Designing a minibinder against a bacterial DUF4186 protein

The target is a bacterial protein containing DUF4186, a domain of unknown function. The sequence used here may cover only one domain of it.

Target sequence: MFTTAQERKNALSKSKFRSRFFLSPEDIEYIKKASWPVIRSHAYDFIAQRVAPKHPENDGRQTPYAGHPVFKAQHATATCCRGCLAKWYGIPKGRMLTRGEVDMVVVAIVEWLEEHVGKNKVLPEKKSENQVPELQATFW

The binder is a helical protein of 72 residues, starting from: GKSLKERVIDFLEKNGLDFLANIAKGRFKDLDSGDEKKKKEAVEMFILLAEDHEDDFKSEAQLQELISILKN

A model of the two together, with the target as the first chain:
Amino acid sequence: MFTTAQERKNALSKSKFRSRFFLSPEDIEYIKKASWPVIRSHAYDFIAQRVAPKHPENDGRQTPYAGHPVFKAQHATATCCRGCLAKWYGIPKGRMLTRGEVDMVVVAIVEWLEEHVGKNKVLPEKKSENQVPELQATFW
Amino acid sequence: GKSLKERVIDFLEKNGLDFLANIAKGRFKDLDSGDEKKKKEAVEMFILLAEDHEDDFKSEAQLQELISILKN
């Protein structure tokens, strides 16, 4: 499973779509204030409620692009919908996720968050004064 | 007249790309934004998403046709 996880992480790093997601300063402050156990609990709740069901009511639309740092991590790790889970994680559509699959997905989400909180905050772009919120707002 | 978003959704549904069509319906409202900067960013992001799912297309030509629609 680690070998598969590493190959998936490598492939995700090559995706131009997945690589555009990042944490704003507000996201980082939220994570620090909430703590990792709370963030992990939120990730479990979002996955169990919105992604795990056999036929998610709004598949393809169930994970917002902003609002909670977990949502950004879901898009960056391709854990945002059943189509993405099938393609990137090999988890077939048409059945509920197993507990082990939920756990694996949550691990991927939290690892992405940990990597991005511990590495960098928002980086100022050379020519941009409105850099961070503008990009994430494009999708809403 | 059909909006850009409507043309994209019509193409995707016609070609059995329902997953991408559903995403366009729910998350890419800015494909029809009156703000040209927001519209261009949404177009760029949808192209990248479509390329991320290239295996769902029947051919490279089908993917390029979608991209052509997105670029108008």
């Amino acid at each position: 499973m680690f070998t598969t996880a590493q190959e998936r992480k490598n492939a995700l790093s090559k995706s131009k779509f997945r690589s555009r997601f990042f944490l704003s300063p507000e996201d980082i402050e939220y994570i620090k204030k909430a703590s990792w156990p709370v963030i992990r609990s939120h990730a479990y709740d979002f996955i169990a409620q919105r992604v795990a069901p056999k036929h998610p009511e709004n598949d393809g639309r169930q994970t917002p692009y902003a609002g909670h740092p977990v949502f950004k991590a879901q898009h960056a790790t391709a854990t945002c919908c059943r189509g993405c889970l099938a393609k990137w994680y090999g988890i077939p559509k048409g059945r509920m996720l197993t507990r082990g699959e939920v756990d694996m997905v949550v691990v991927a989400i939290v690892e992405w968050l940990e990597e991005h909180v511990g590495k960098n905050k928002v980086l100022p772009e050379k020519k941009s004064e409105n850099q961070v919120p503008e990009l994430q707002a494009t999708f809403w | 007249g059909k909006s850009l978003k409507e043309r994209v959704i019509d193409f995707l549904e016609k070609n059995g790309l329902d997953f991408l069509a559903n995403i366009a319906k729910g998350r890419f409202k800015d494909l029809d934004s009156g703000d040209e900067k927001k519209k261009k960013e949404a177009v760029e992001m949808f192209i990248l998403l479509a390329e991320d799912h290239e295996d769902d297309f029947k051919s490279e030509a089908q993917l390029q046709e979608l991209i052509s629609i997105l670029k108008n």

The site combines helices and loops. It includes the target's S15 to F21 region, the loop from D59 to Y65, scattered residues from H75 to W88, and several between N130 and Q136.

Every structure and outcome here is a computer prediction, and no binding has been measured in an experiment. Each round mutates the parent, the best design so far, and is compared with it. At the outset, the binder cannot be placed on the target with confidence.

1. What happens when binder helix 3 receives K38→N and L48→V? The predicted effect is negative. One mutation removes a positive charge and the other shortens a hydrophobic side chain, but their effects cannot be separated. Neither design has a reliable placement, so contacts offer no explanation.

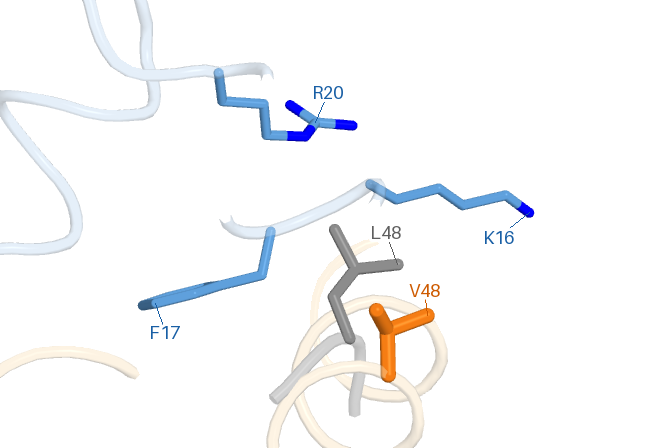
The binder's L48→V near target K16, F17 and R20, with the old side chain gray, the new one orange and target residues blue. In every panel, a dashed line is a polar contact in that particular model; the description keeps to bonds found in a majority of the models.

2. How does the binder respond to K37→E, a charge reversal in helix 3? The predicted effect is neutral. Its position on the target remains uncertain, and the starting design stays the parent.

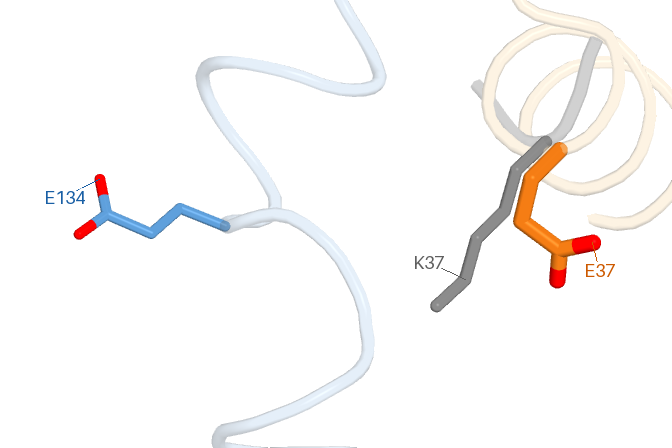
Binder mutation K37→E near target E134.

3. What does M45→T do in binder helix 3? Its predicted effect is negative. Threonine is shorter, more polar and less suited to a helix than methionine. Any of these could matter, but no trustworthy contacts are available to decide among them.

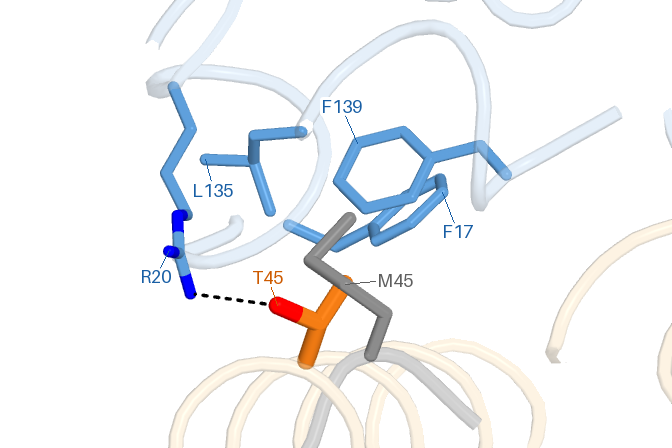
Binder mutation M45→T with target F17, R20, L135 and F139.

4. How does the binder fare with G26→L in helix 2 and E41→T in helix 3? Together they have a negative predicted effect. The first adds bulk and the second removes a negative charge. With the complex still poorly defined, neither can be singled out.

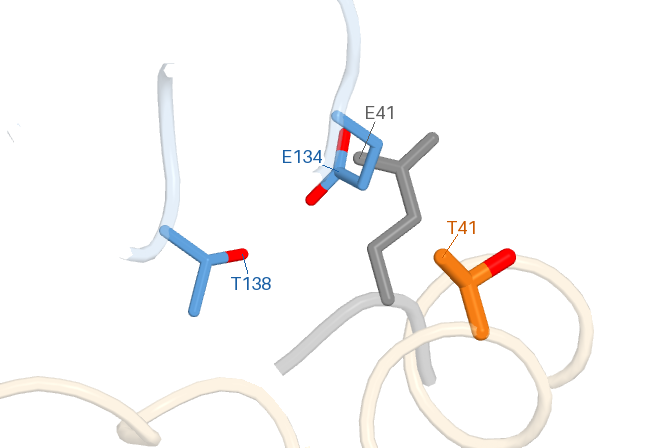
Binder mutation E41→T near target E134 and T138.

5. What follows from E44→L in binder helix 3? The prediction is essentially unchanged. Trading an acid for a hydrophobic side chain here does not settle the binder on the target.

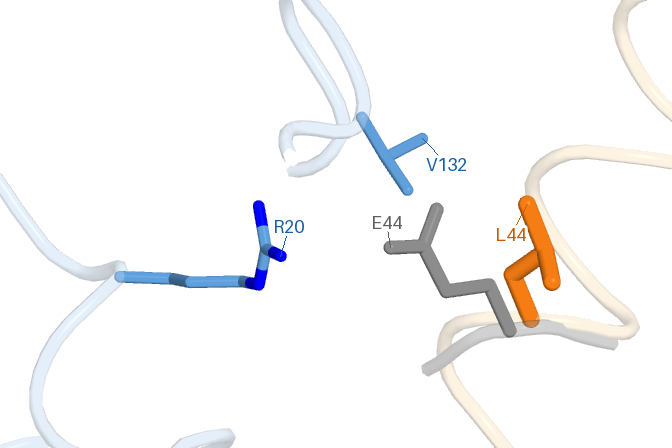
Binder mutation E44→L with target R20 and V132.

6. What if the binder takes F19→R in helix 2 and E44→D in helix 3? The predicted effect is neutral. A ring gives way to a positive charge and an acid is shortened, yet the placement is still unresolved.

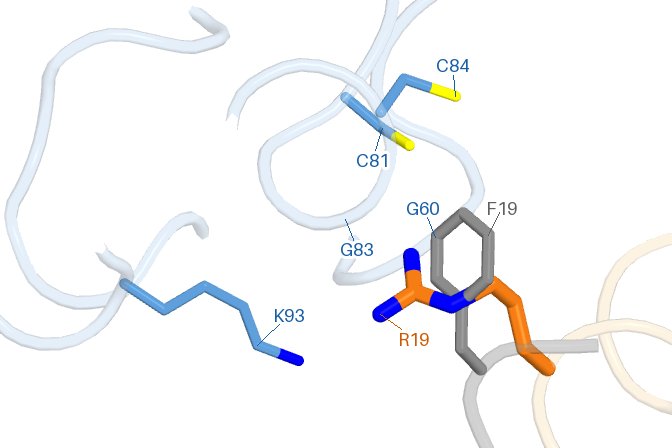
Binder mutation F19→R among target G60, C81, G83, C84 and K93.

7. What comes of pairing I23→V in binder helix 2 with E44→Y in helix 3? The pair makes no real predicted difference, and no dependable interface forms. Leucine, aspartate and tyrosine at binder position 44 have now all appeared in neutral rounds.

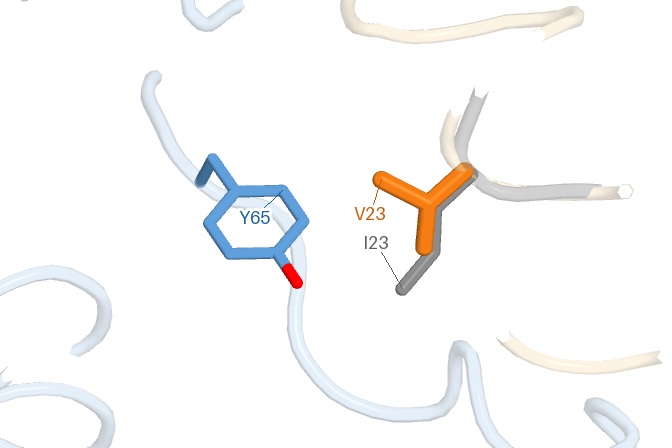
Binder mutation I23→V near target Y65, with the two designs overlaid.

8. How do F19→W and R27→H, both in binder helix 2, affect the design? Their combined predicted effect is neutral. Both designs dock uncertainly, so this says little about what either position would need in a formed interface.

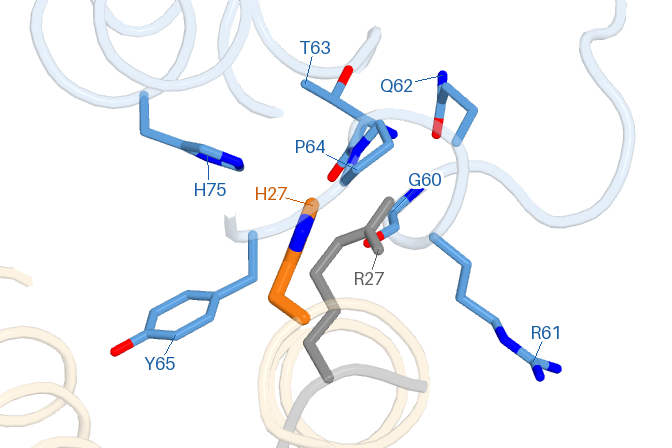
Binder mutation R27→H beside target G60 to Y65 and H75.

9. What is the result of E41→Q in binder helix 3? It is neutral in the prediction. Glutamine keeps glutamate's shape without its charge, and the binding arrangement stays undefined. The starting design is still the parent.

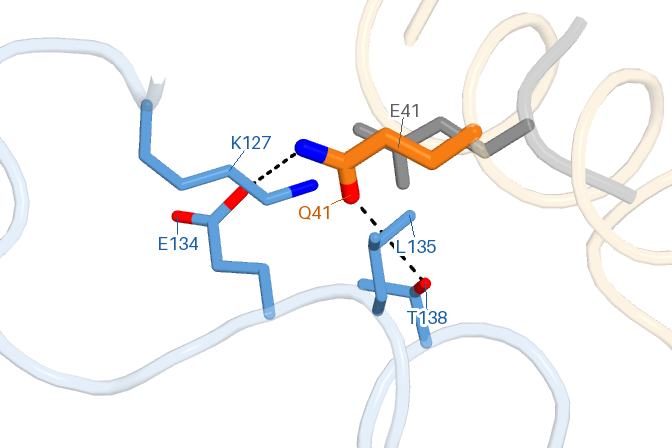
Binder mutation E41→Q with target K127, E134, L135 and T138.

10. What happens with F28→Y, in the binder loop after helix 2? The predicted effect is strongly positive. The binder now takes up a well-defined position, with its Y28 resting against the target's Y65 and hydrogen bonding to it. Tyrosine differs from phenylalanine only by a hydroxyl group, which probably adds a directional anchor while preserving the ring's packing. This design becomes the parent.

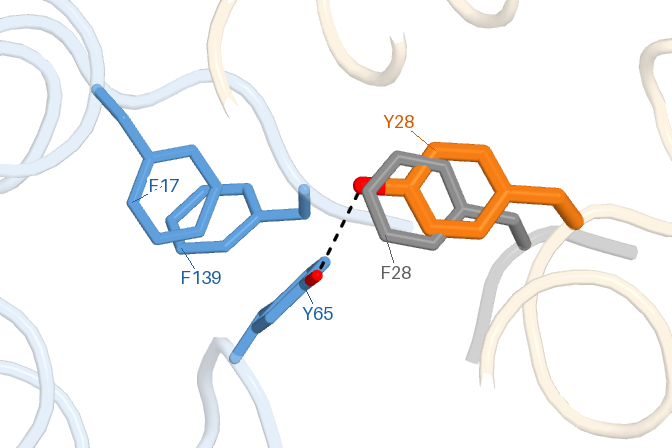
Binder mutation F28→Y with target F17, Y65 and F139.

11. What does D30→F do in the same binder loop? The predicted effect is neutral. The aspartate lies against target W140, whereas the phenylalanine meets target L135. One contact replaces another with no evident gain from the hydrophobic ring, and D30 stays.

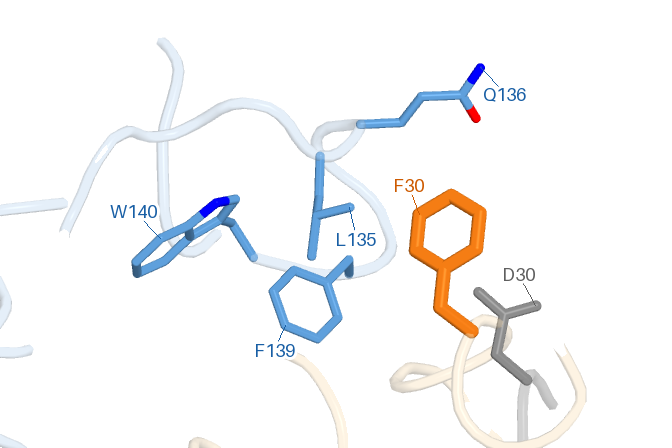
Binder mutation D30→F with target L135, Q136, F139 and W140.

12. How does the design respond to R27→L in binder helix 2? Here the predicted effect is strongly negative. In the parent, R27 hydrogen bonds to the backbone of target R61 and T63 and lies along target R61 and Y65. With leucine, the binder can no longer be placed reliably. Leucine is shorter and its side chain cannot form hydrogen bonds, so the likely cause is a lost grip on this target loop.

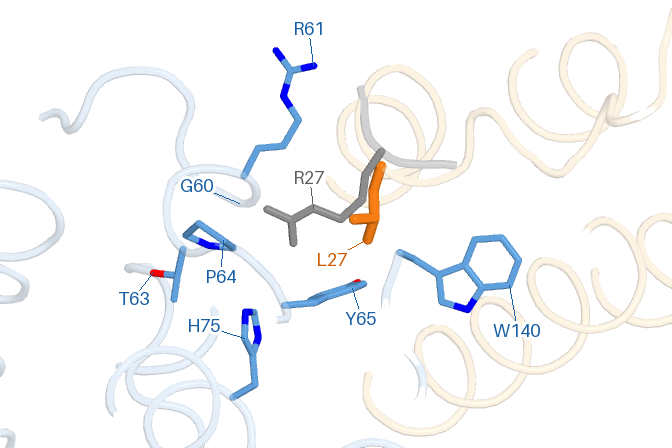
Binder mutation R27→L beside target R61, T63, P64 and Y65, with the two designs overlaid.

13. What comes of L48→D in binder helix 3? The mutation has a large positive predicted effect. Leucine sits against target K16, F17 and R20. Aspartate keeps touching K16 and F17 and forms a salt bridge with R20, and the binder shifts on the target. An acid plausibly suits these positively charged neighbors better than a hydrophobic side chain does, though the shift may also contribute. D48 joins Y28 in the new parent.

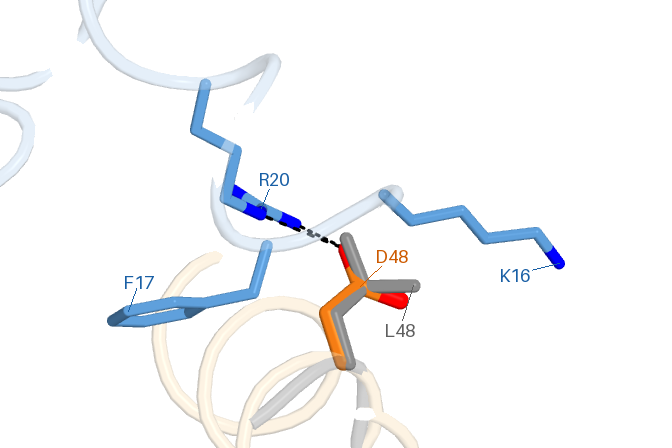
Binder mutation L48→D with target K16, F17 and R20, with the two designs overlaid.

14. What do K5→L and I9→L do in binder helix 1? The predicted effect is positive. Neither position makes a consistent contact with the target before or after, although binder E41 gains one with target V132. Leucine favors helices and might steady the binder's fold, but the contacts do not establish a cause, and neither mutation is tested alone. Both are carried forward.

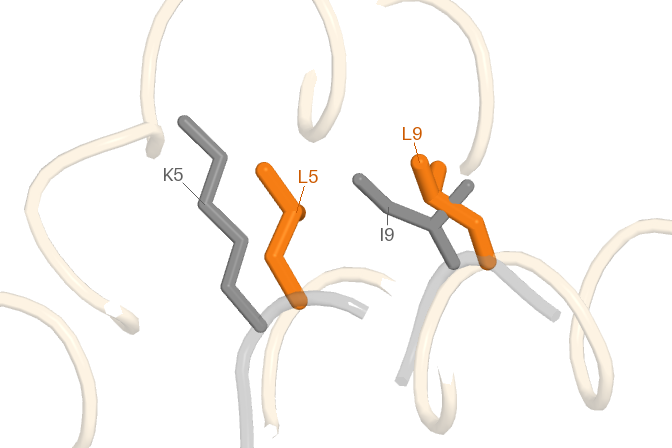
Binder mutations K5→L and I9→L, with no target residue close enough to be drawn.

15. How does D30→S fare in the binder loop? The predicted effect is neutral. Aspartate only grazes target L135 in this parent, and serine has no lasting target contact. Binder Y28 also loses touch with target L135, and binder E41 with target V132, at no apparent cost. Together with round 11, this suggests that position 30 is tolerant. The parent is retained.

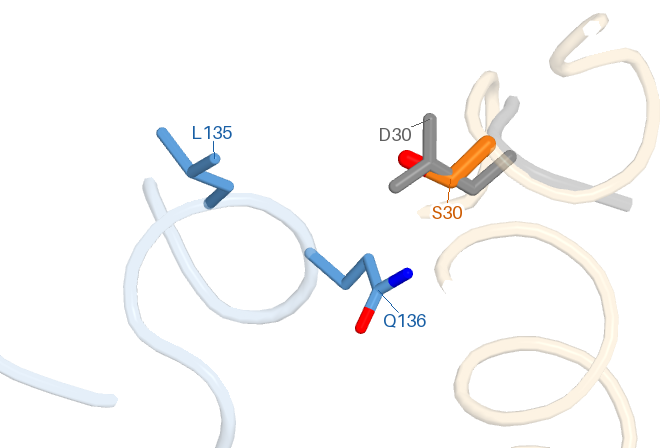
Binder mutation D30→S near target L135 and Q136.

16. What follows from M45→Y in binder helix 3? A strongly negative effect is predicted. Methionine nestles among target F17, R20, Y65 and L135, while tyrosine keeps only the R20 contact. Binder E41 also parts from target V132. A flexible, nonpolar chain seems to fit this space better than a broad, rigid ring. The shorter threonine also does worse in round 3, though without a reliable structure. M45 stays.

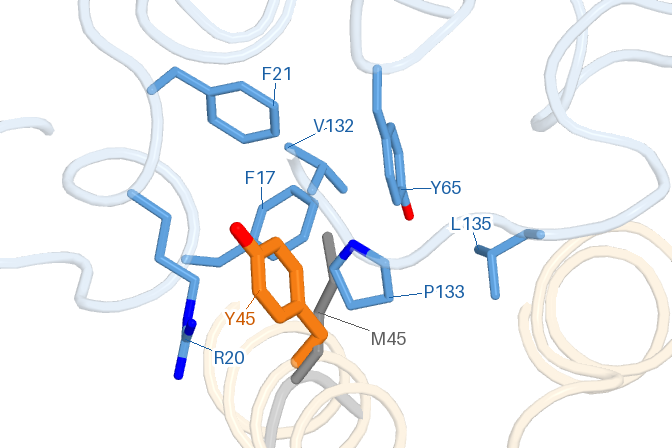
Binder mutation M45→Y among target F17, R20, F21, Y65 and L135.

17. What is the effect of F19→M in binder helix 2? The prediction hardly moves. Phenylalanine touches target G60 and C81, and methionine only G60. The contacts of binder Y28 with target L135 and binder E41 with target V132 again disappear without penalty. The ring appears dispensable, but there is no gain, so F19 is kept.

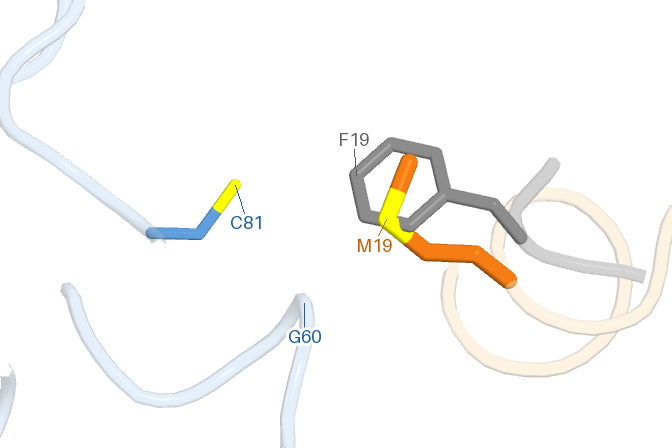
Binder mutation F19→M with target G60 and C81.

18. What happens with R27→W in binder helix 2? The predicted effect is negative. Arginine hydrogen bonds to target Q136 and the backbone of target R61 and T63, and lies against R61, Y65 and Q136. Tryptophan engages only Y65, through packing and a hydrogen bond. Binder Y28 loses its own bond to Y65, while binder F19 and D52 lose their packing with target G60 and R18, respectively. Like leucine, tryptophan apparently cannot replace arginine's bonds to the loop backbone, and R27 stays.

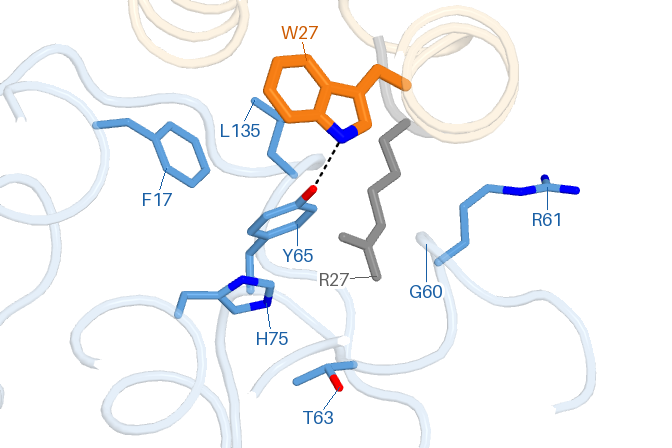
Binder mutation R27→W with target R61, T63, Y65 and L135.

19. How does the binder take H53→Q in helix 3? The predicted effect is neutral. Histidine brushes target R18, C84 and K87, and glutamine brushes only R18 and K87. Binder Y28 and E41 lose their contacts with target L135 and V132, respectively. Position 53 seems peripheral, and the parent stands.

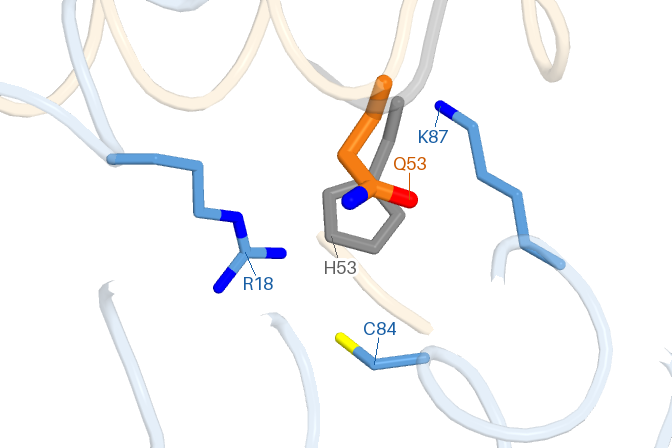
Binder mutation H53→Q with target R18, C84 and K87.

The best design is the parent from round 14, carrying K5→L, I9→L, F28→Y and L48→D. It is predicted to be far better than the start, with a confidently modelled interface.

Final sequence: GKSLLERVLDFLEKNGLDFLANIAKGRYKDLDSGDEKKKKEAVEMFIDLAEDHEDDFKSEAQLQELISILKN

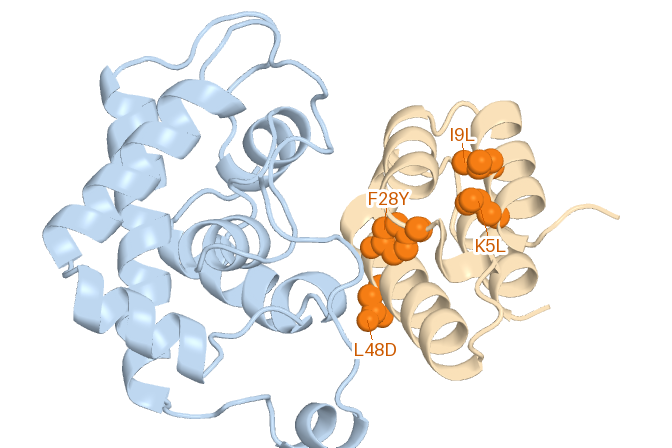
The whole final complex, with the target pale blue, the binder pale orange and side chains that differ from the start as orange spheres.

What does this target want from a binder? Along the target loop from R61 to Y65, the predictions favor hydrogen bonding combined with packing. Binder position 27 is best served by arginine, which reaches the loop's backbone, and position 28 by tyrosine, which bonds to target Y65. Binder N22 adds a hydrogen bond to target R61, though it is never varied.

Around target F17, the predictions favor nonpolar contact bordered by acids. Binder M45 fills the space among target F17, R20, Y65 and L135, and binder L49 also touches F17. Binder D48 and E41 form salt bridges with target R20, as binder D52 does with target R18. Of these acids, only D48 has its benefit shown by a single mutation.

The predictions argue against leucine or tryptophan at binder position 27, threonine or tyrosine at 45, and a return to phenylalanine at 28 or leucine at 48. They favor the leucines at 5 and 9 as a pair, for reasons that remain unclear, and leave positions 19, 30 and 53 tolerant of the substitutions tried.